The starting design was an 86-residue minibinder that laid its first and third helices against a largely loop-built surface of its target, a ToxN/AbiQ family toxin from a type III toxin-antitoxin system of Eubacteriales.

Target sequence: MKLVKISNKFFNDCKKNNIHKELMFNEDGRPSVLIVRLKYKGNFHKFVVPLRSNISPTTPKNQYMSLPPNSKTKPHHSHGIHYIKIFPITDKYVQSYLISDPFDLMVKNIIDNNESEIIQACQDYLFECENGNKHFMTPDIDGIIKMLDMLDENKDTN

Starting binder: EDVNDMPPEEAEADIKEIKEDQIEKMKKFMKSVGVDSPEKIEYLKRELNKFYNEYKEGKIKASESLEKMEIIVLDLEADIEAELAQ

Predicted structure:
Amino acid sequence: MKLVKISNKFFNDCKKNNIHKELMFNEDGRPSVLIVRLKYKGNFHKFVVPLRSNISPTTPKNQYMSLPPNSKTKPHHSHGIHYIKIFPITDKYVQSYLISDPFDLMVKNIIDNNESEIIQACQDYLFECENGNKHFMTPDIDGIIKMLDMLDENKDTN
Amino acid sequence: EDVNDMPPEEAEADIKEIKEDQIEKMKKFMKSVGVDSPEKIEYLKRELNKFYNEYKEGKIKASESLEKMEIIVLDLEADIEAELAQ
């Protein structure tokens, strides 16, 4: 599990397939957590979960893992890993995220120390999505998998 | 390639389409949980149009406009669910 960036090509490909409207845009090079093996509808896929600077204080605590606030975090909002924004990915869209300052290193260390919790929370949420309990702002996981299968050279990466 | 790499007219239309989709998704969500609040929808429309117009006026980037819109939608949804739990 590691911090990554998602290439703009991914977002443009999703737009061409009209499955882009719930995606977290990534133009600022904001990090996402890459999880290499999560089960969804009987198959294994790579997934990413974006970090968000502003999660509402009324958001159910099981929807995210809190991180230390960053410079963009508003009062009473949380910086965190927001599980409901999860989406599938393949390696051709993944870019390295450079750990360049002490704050990024602290975030990486928190993520590394909580790997099992993050993985379990993501797996639990994907199970909810399979059972018809997908949040309306969650990316179109089924649509993205279909696109990736049609375009991906590594379609055997279940 | 991102929304900022497109011709301005094409990027503006995309942001407008996403804005309208977010409003429709919230209307559908509210209906699904039995909430009928014209005030919440008017609030949503006003705030989303504010960030759309800030993009059109060159005050913020396309990505920043979309991020601010998403925050409003997610905050409103979380507030509605919290009210229903009471």

From the binder's first helix, Asp14, Glu17 and Lys25 formed salt bridges with the target's Lys15, Lys21 and Glu22, respectively. Binder residues Met26, Phe29, Val73 and Leu74 gathered around the target's Phe136 and Met137, while Glu70, Asp75, Glu77 and Asp79 added polar contacts from the third helix. All structures and outcomes here were computed, not measured in an assay. Each variant was made from and compared with the reference, the best design up to that point.

Making Lys25His in this binder sent predicted binding sharply down. Lys25 had paired with the target's Glu22 and rested against its Phe136. Histidine is shorter and mostly neutral, so it probably could not do both jobs, though the variant had no reliable pose in which to check this.

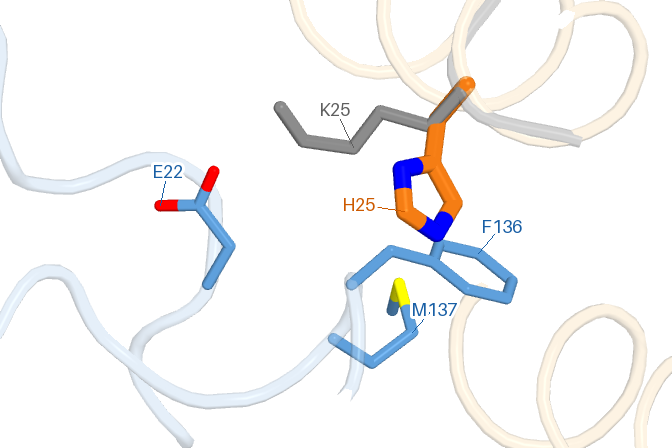
Lys25His is overlaid on the reference pose near target Glu22, Phe136 and Met137, with the old side chain gray, the new one orange and target residues blue. Throughout, dashed lines are the polar contacts of just the one model drawn; the discussion ignores those that don't recur across predictions.

Asp21Ala+Glu77Arg gave a much worse predicted binder, one that could not be placed with confidence. Asp21 had touched the target's Lys21 while lying near the like-charged Glu22. Glu77 had hydrogen-bonded to target His135 and leaned on Phe136. Reversing that charge may have outweighed any relief of repulsion at position 21, but the two effects were not separated.

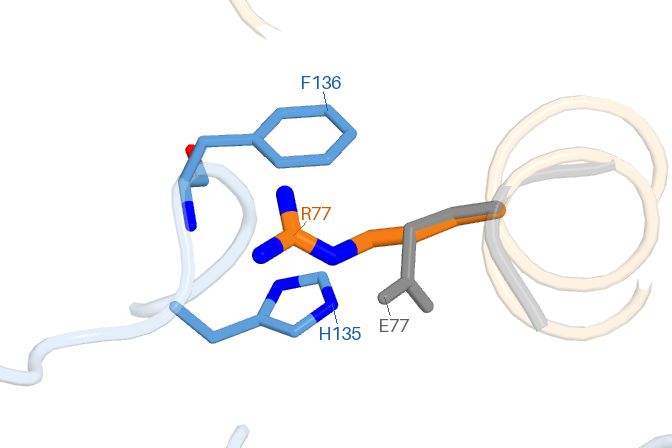
Glu77Arg is overlaid on the reference pose beside target His135 and Phe136.

Predicted affinity for Asp2Phe was greatly improved. In the binder's N-terminal loop, Asp2 had only grazed the target's Asn8 and Asn12, and the phenylalanine found no consistent partner. Farther away, binder Leu74 gained contact with target Arg52. These contacts did not explain so large a gain. The variant became the reference.

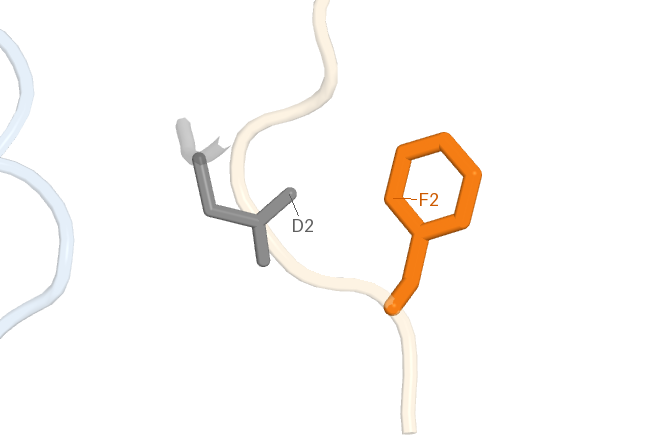
Asp2Phe is shown with the old binder overlaid on the new pose and no target residue near enough to draw.

Phe29Tyr was computed as likely to bind more loosely than the reference. Either ring, projecting from the first helix, met the target's Phe136. Elsewhere, binder Leu74 left target Arg52, binder Asp75 moved its hydrogen bond from target His77 to Ser56, and binder Gln22 reached target Met137. The added hydroxyl may have nudged the helices into a poorer fit, and Phe29 was kept.

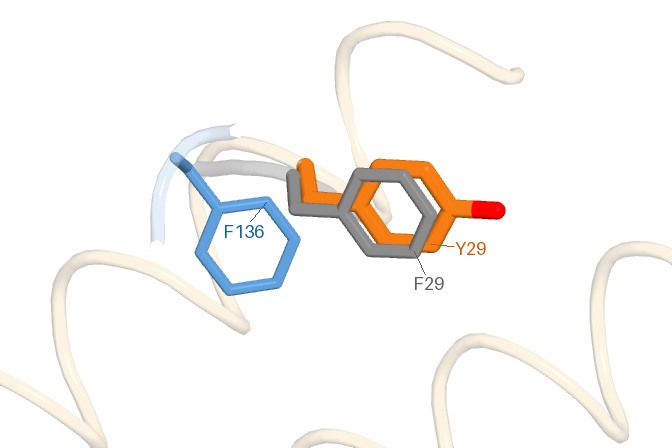
Phe29Tyr is shown beside target Phe136.

With Met6Gln+Ser63Glu in place, the binder was predicted to fall far short of the reference. Met6, in the N-terminal loop, had lain against the target's Lys15, which glutamine hardly reached. In the third helix, Glu63 kept serine's contact with target Glu27 and added Phe25, but thereby set one acid beside another. Among other shifts, binder Met26 lost target Phe136, while binder Glu67 gained a salt bridge to target Arg52. Lost packing and charge repulsion were both plausible causes, and neither mutation was kept.

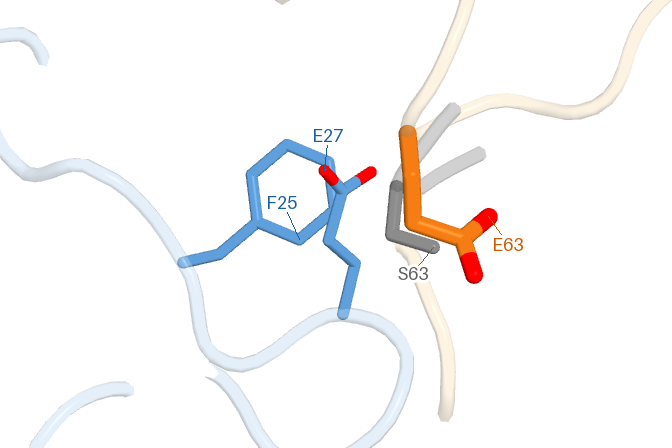
Ser63Glu is shown with target Phe25 and Glu27.

Asp75Gln was modelled as strongly affinity-lowering. From the third helix, Asp75 had touched the target's Ser56 and hydrogen-bonded to its His77. Glutamine is longer and uncharged, which suggested that this polar patch preferred a short carboxylate, although the variant's placement was too uncertain to show new contacts. Asp75 stayed.

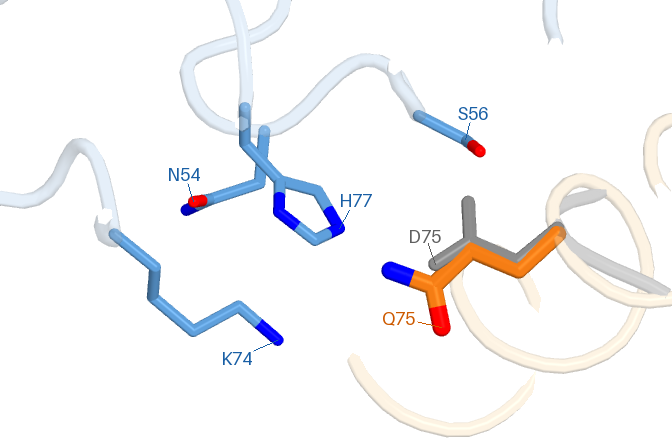
Asp75Gln is overlaid on the reference pose among target Asn54, Ser56, Lys74 and His77.

Introducing Glu1Asn+Asp14Phe raised predicted binding. Glu1 had sat close to the like-charged Asp28 of the target. Neutral Asn1 instead hydrogen-bonded to that residue's backbone, touched target Glu27 and used its own backbone to bond with target Asn8. Phe14 gave up aspartate's salt bridge to target Lys15 and hydrogen bond to His20, and lay against both residues and the target's Phe25. The binder's Phe2 now also engaged target Phe25 and Asn26, although its Asp75 lost the bond to target His77. Less repulsion and more nonpolar burial could each have helped, and both mutations passed into the new reference.

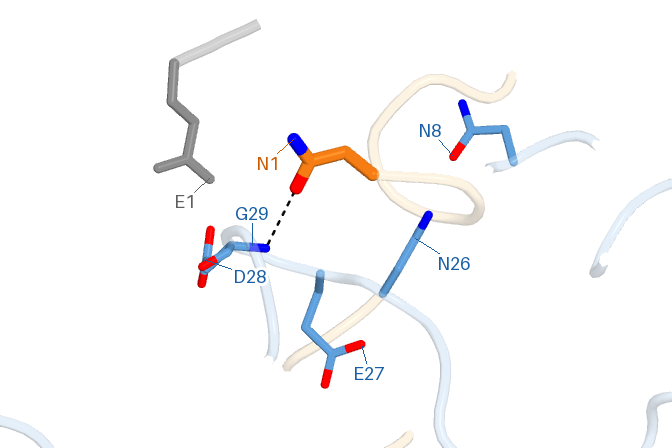
Glu1Asn is shown near target Asn8, Asn26, Glu27 and Asp28, with the old binder overlaid on the new pose.

Glu17Asp+Lys61Asn brought no appreciable change in predicted binding. The shorter Asp17 retained the salt bridge to the target's Lys21 but lost the packing against it and the hydrogen bond to His20. The binder's loop residue Lys61 had only brushed target Asp28, and asparagine made no lasting contact. Keeping the charge pair may have been enough, and the reference stood.

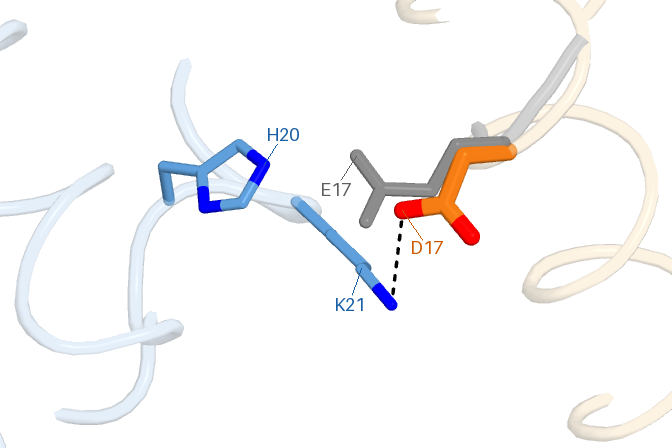
Glu17Asp is shown with target His20 and Lys21.

Computed affinity for Asp79Tyr was essentially unaltered. In the reference, Asp79, late in the third helix, only skimmed the target's Thr58, and tyrosine had no stable contact. The position seemed too peripheral for the exchange to matter, and the mutation was not carried forward.

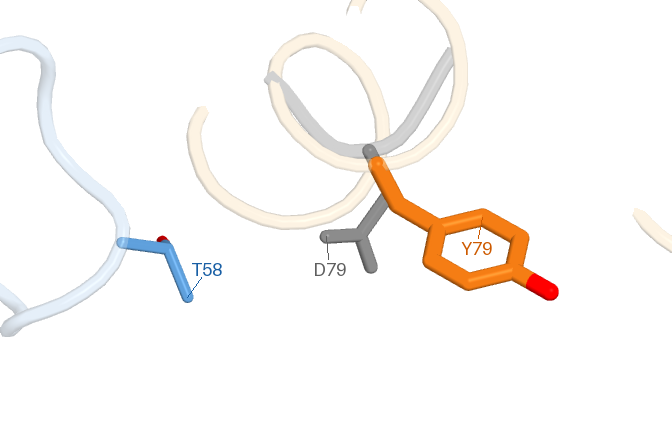
Asp79Tyr is shown near target Thr58.

Glu77Ile was expected to bind more loosely than the reference. Isoleucine still touched the target's His135 but could not hydrogen-bond to it, and no longer reached Phe136. Binder Glu17 also lost its bond to target His20. The site appeared to favor glutamate's combination of reach and a hydrogen-bond acceptor, consistent with the earlier variant carrying arginine here, and Glu77 was retained.

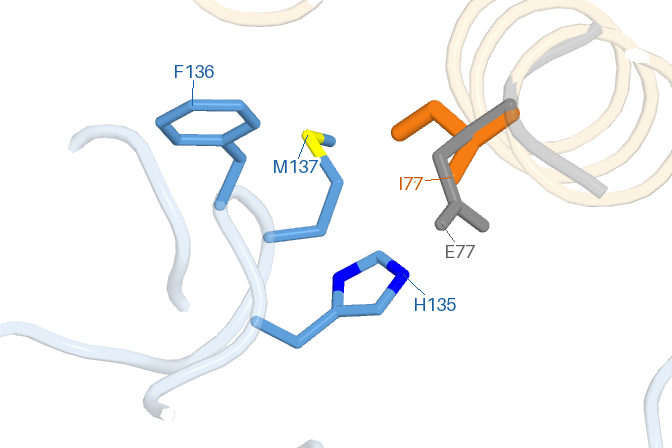
Glu77Ile is shown with target His135, Phe136 and Met137.

With Phe2Asn+Leu74Ile in place, the modelled binder underperformed the reference by a wide margin and had no dependable pose. Phe2 had by now nestled among the target's Phe11, Asn12, Lys15 and Phe25, a patch that a small polar side chain would cover poorly. Leu74 had rested on target Met137, where isoleucine's different branching might fit less well. Either mutation could have been responsible, and both were dropped.

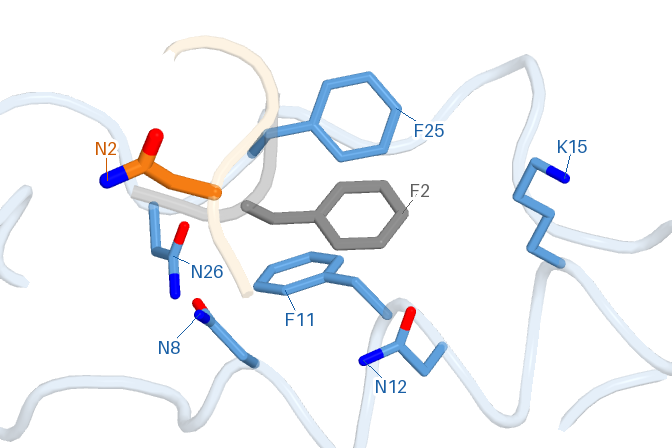
Phe2Asn is overlaid on the reference pose among target Asn8, Phe11, Asn12, Lys15, Phe25 and Asn26.

Predicted affinity for Ile71Asp was improved. Ile71, in the third helix, had made only glancing contact with the target's Asn54, whereas aspartate formed a salt bridge with its Arg52, taking over that pairing from binder Glu70. Binder Glu67 also gained a bridge to target Lys72, and binder Leu74 returned to Arg52, though hydrogen bonds to target His20 and Ser56 were lost. An acid probably suited this basic patch better than a little-used hydrophobic group. This variant became the reference.

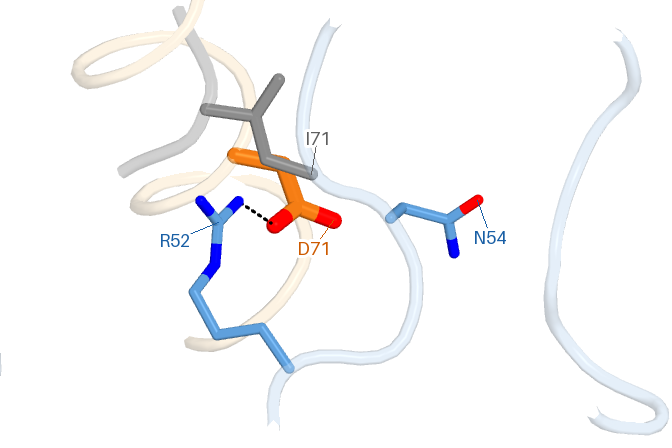
Ile71Asp is shown with target Arg52 and Asn54.

Glu70Phe was classed as affinity-preserving in the prediction. Glutamate had formed a salt bridge with the target's Lys85 and touched Met137. The ring kept Met137 and spread over target Glu22, Met24 and Phe25, while binder Glu67 lost its bridge to target Lys72. New packing seemed roughly to offset lost charge pairs, and the reference was unchanged.

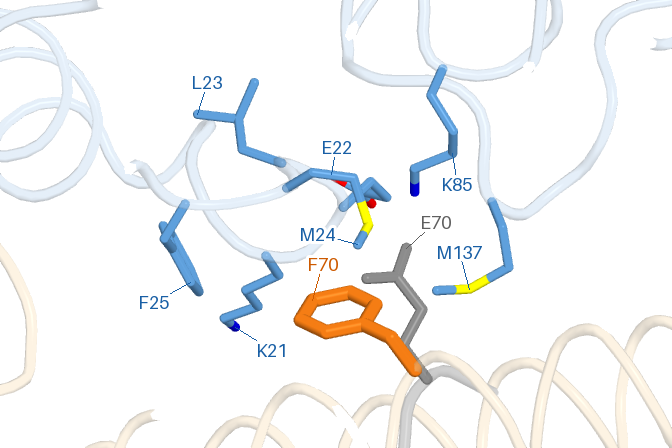
Glu70Phe is shown among target residues including Glu22, Met24, Phe25, Lys85 and Met137.

When Asn1Phe was introduced, predicted binding stayed put. Phenylalanine kept the contact with the target's Glu27 but not the hydrogen bonds to Asn8 and Asp28. Elsewhere, binder Glu70 reached target Met24 and binder Glu10 lost its salt bridge to target Lys15. The terminal hydrogen bonds therefore looked dispensable, though Asn1 remained in the reference.

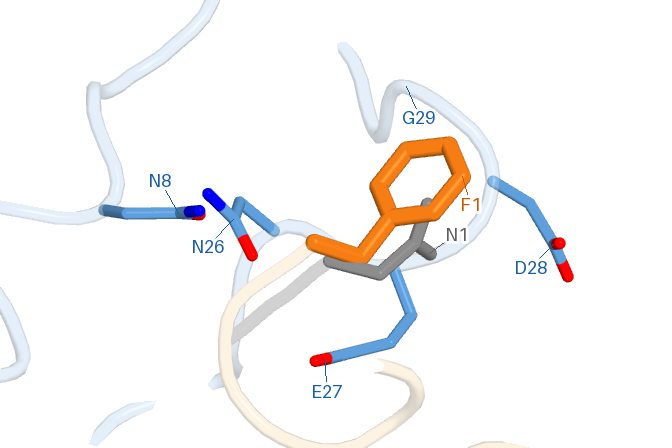
Asn1Phe is shown near target Asn8, Asn26, Glu27 and Asp28.

Glu67Gln made no real difference to computed binding. From the third helix, Glu67 had formed salt bridges with the target's Arg30 and Lys72, whereas glutamine scarcely reached Arg30. Salt bridges often repay little more than the cost of stripping water from their charges, which may have applied here. The mutation was set aside.

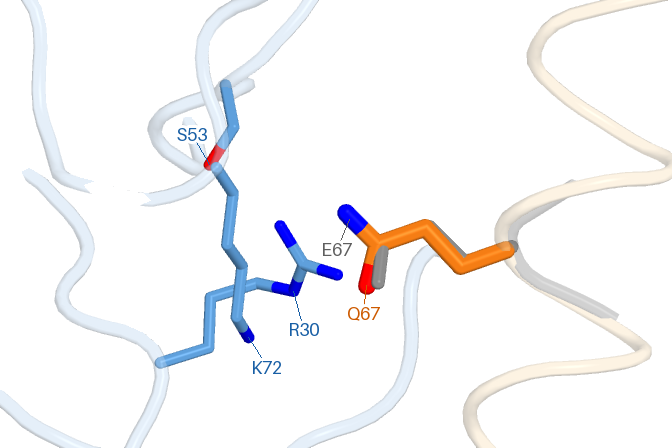
Glu67Gln is shown with target Arg30, Ser53 and Lys72.

Expected affinity for Phe29Trp was about unaltered. Tryptophan lay against the target's Phe136 just as phenylalanine had. Since the larger ring was tolerated, tyrosine's earlier cost may have come from its hydroxyl more than its bulk, although it was tried on a different reference. Phe29 again stayed.

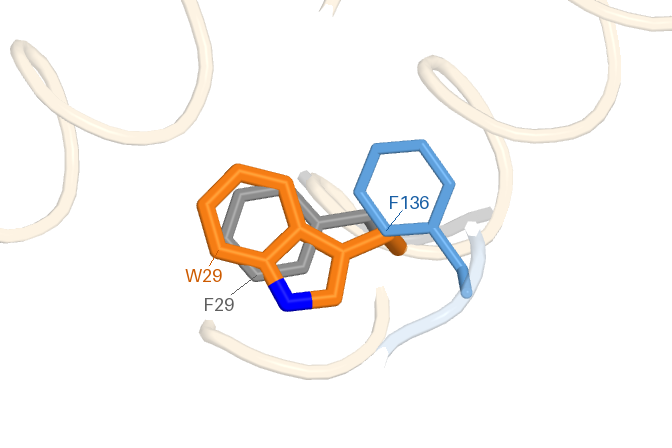
Phe29Trp is shown beside target Phe136.

Phe14Trp was modelled as likely on par with the reference. Both rings covered the target's Lys15, His20 and Phe25. The binder's N-terminal contacts reshuffled, with Phe2 leaving target Lys15 and Asn4 gaining a backbone hydrogen bond to target Glu27. The extra ring area brought no evident net benefit and was not adopted.

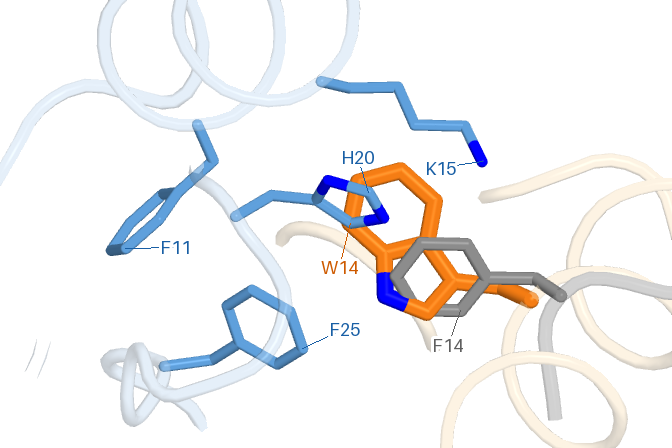
Phe14Trp is shown with target Phe11, Lys15, His20 and Phe25.

With Phe14Leu in place, the binder was predicted to match the reference. Leucine made only light contact with the target's Lys15, His20 and Phe25, where phenylalanine had packed. However, binder Ile18 now reached Phe25, and binder Glu17 and Asn4 gained hydrogen bonds to target His20 and Glu27. These neighbors may have compensated, so an aromatic ring did not seem essential. The reference kept Phe14.

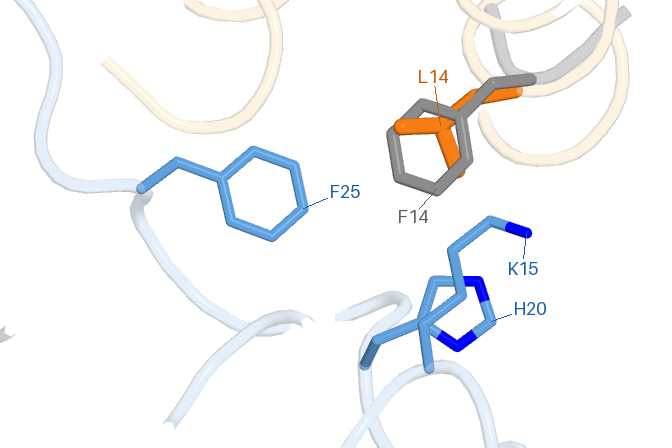
Phe14Leu is shown with target Lys15, His20 and Phe25.

The best design overall carried Glu1Asn+Asp2Phe+Asp14Phe+Ile71Asp. It was predicted to bind far better than the starting design, and its interface was modelled with confidence.

Final binder: NFVNDMPPEEAEAFIKEIKEDQIEKMKKFMKSVGVDSPEKIEYLKRELNKFYNEYKEGKIKASESLEKMEDIVLDLEADIEAELAQ

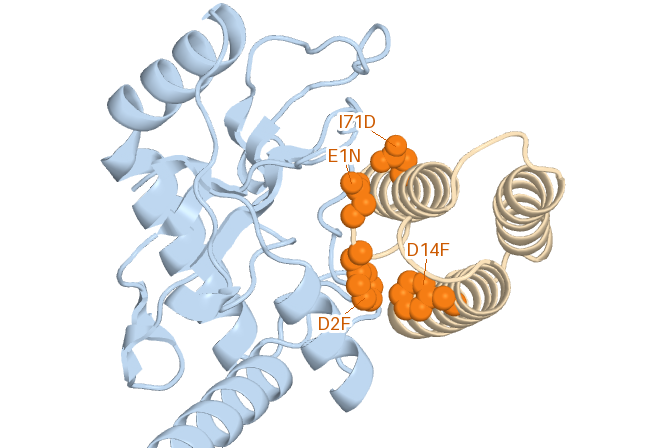
The whole final complex is shown with the target pale blue, the binder pale orange and the side chains that differ from the start as orange spheres.

Taken together, the predictions favored nonpolar cover at two target patches, supported by well-placed charges. Around the target's Phe11, Lys15 and Phe25, they favored phenylalanine at binder position 2, with phenylalanine, tryptophan or leucine serving about equally at 14 and uncharged asparagine or phenylalanine at 1. Around the target's Phe136 and Met137, binder Met26, Val73 and Leu74 supplied packing, together with phenylalanine or tryptophan at 29.

Among charged binder residues, the predictions favored Lys25 opposite target Glu22, Asp71 opposite Arg52, Asp75 near Ser56 and Glu77 at His135. Binder positions 17, 61, 67, 70 and 79 tolerated the replacements tried, so not every modelled salt bridge was needed. The single mutations to avoid were Lys25His, Phe29Tyr, Asp75Gln and Glu77Ile. Asp21Ala+Glu77Arg, Met6Gln+Ser63Glu and Phe2Asn+Leu74Ile were strongly disfavored as pairs, with each mutation's share unresolved.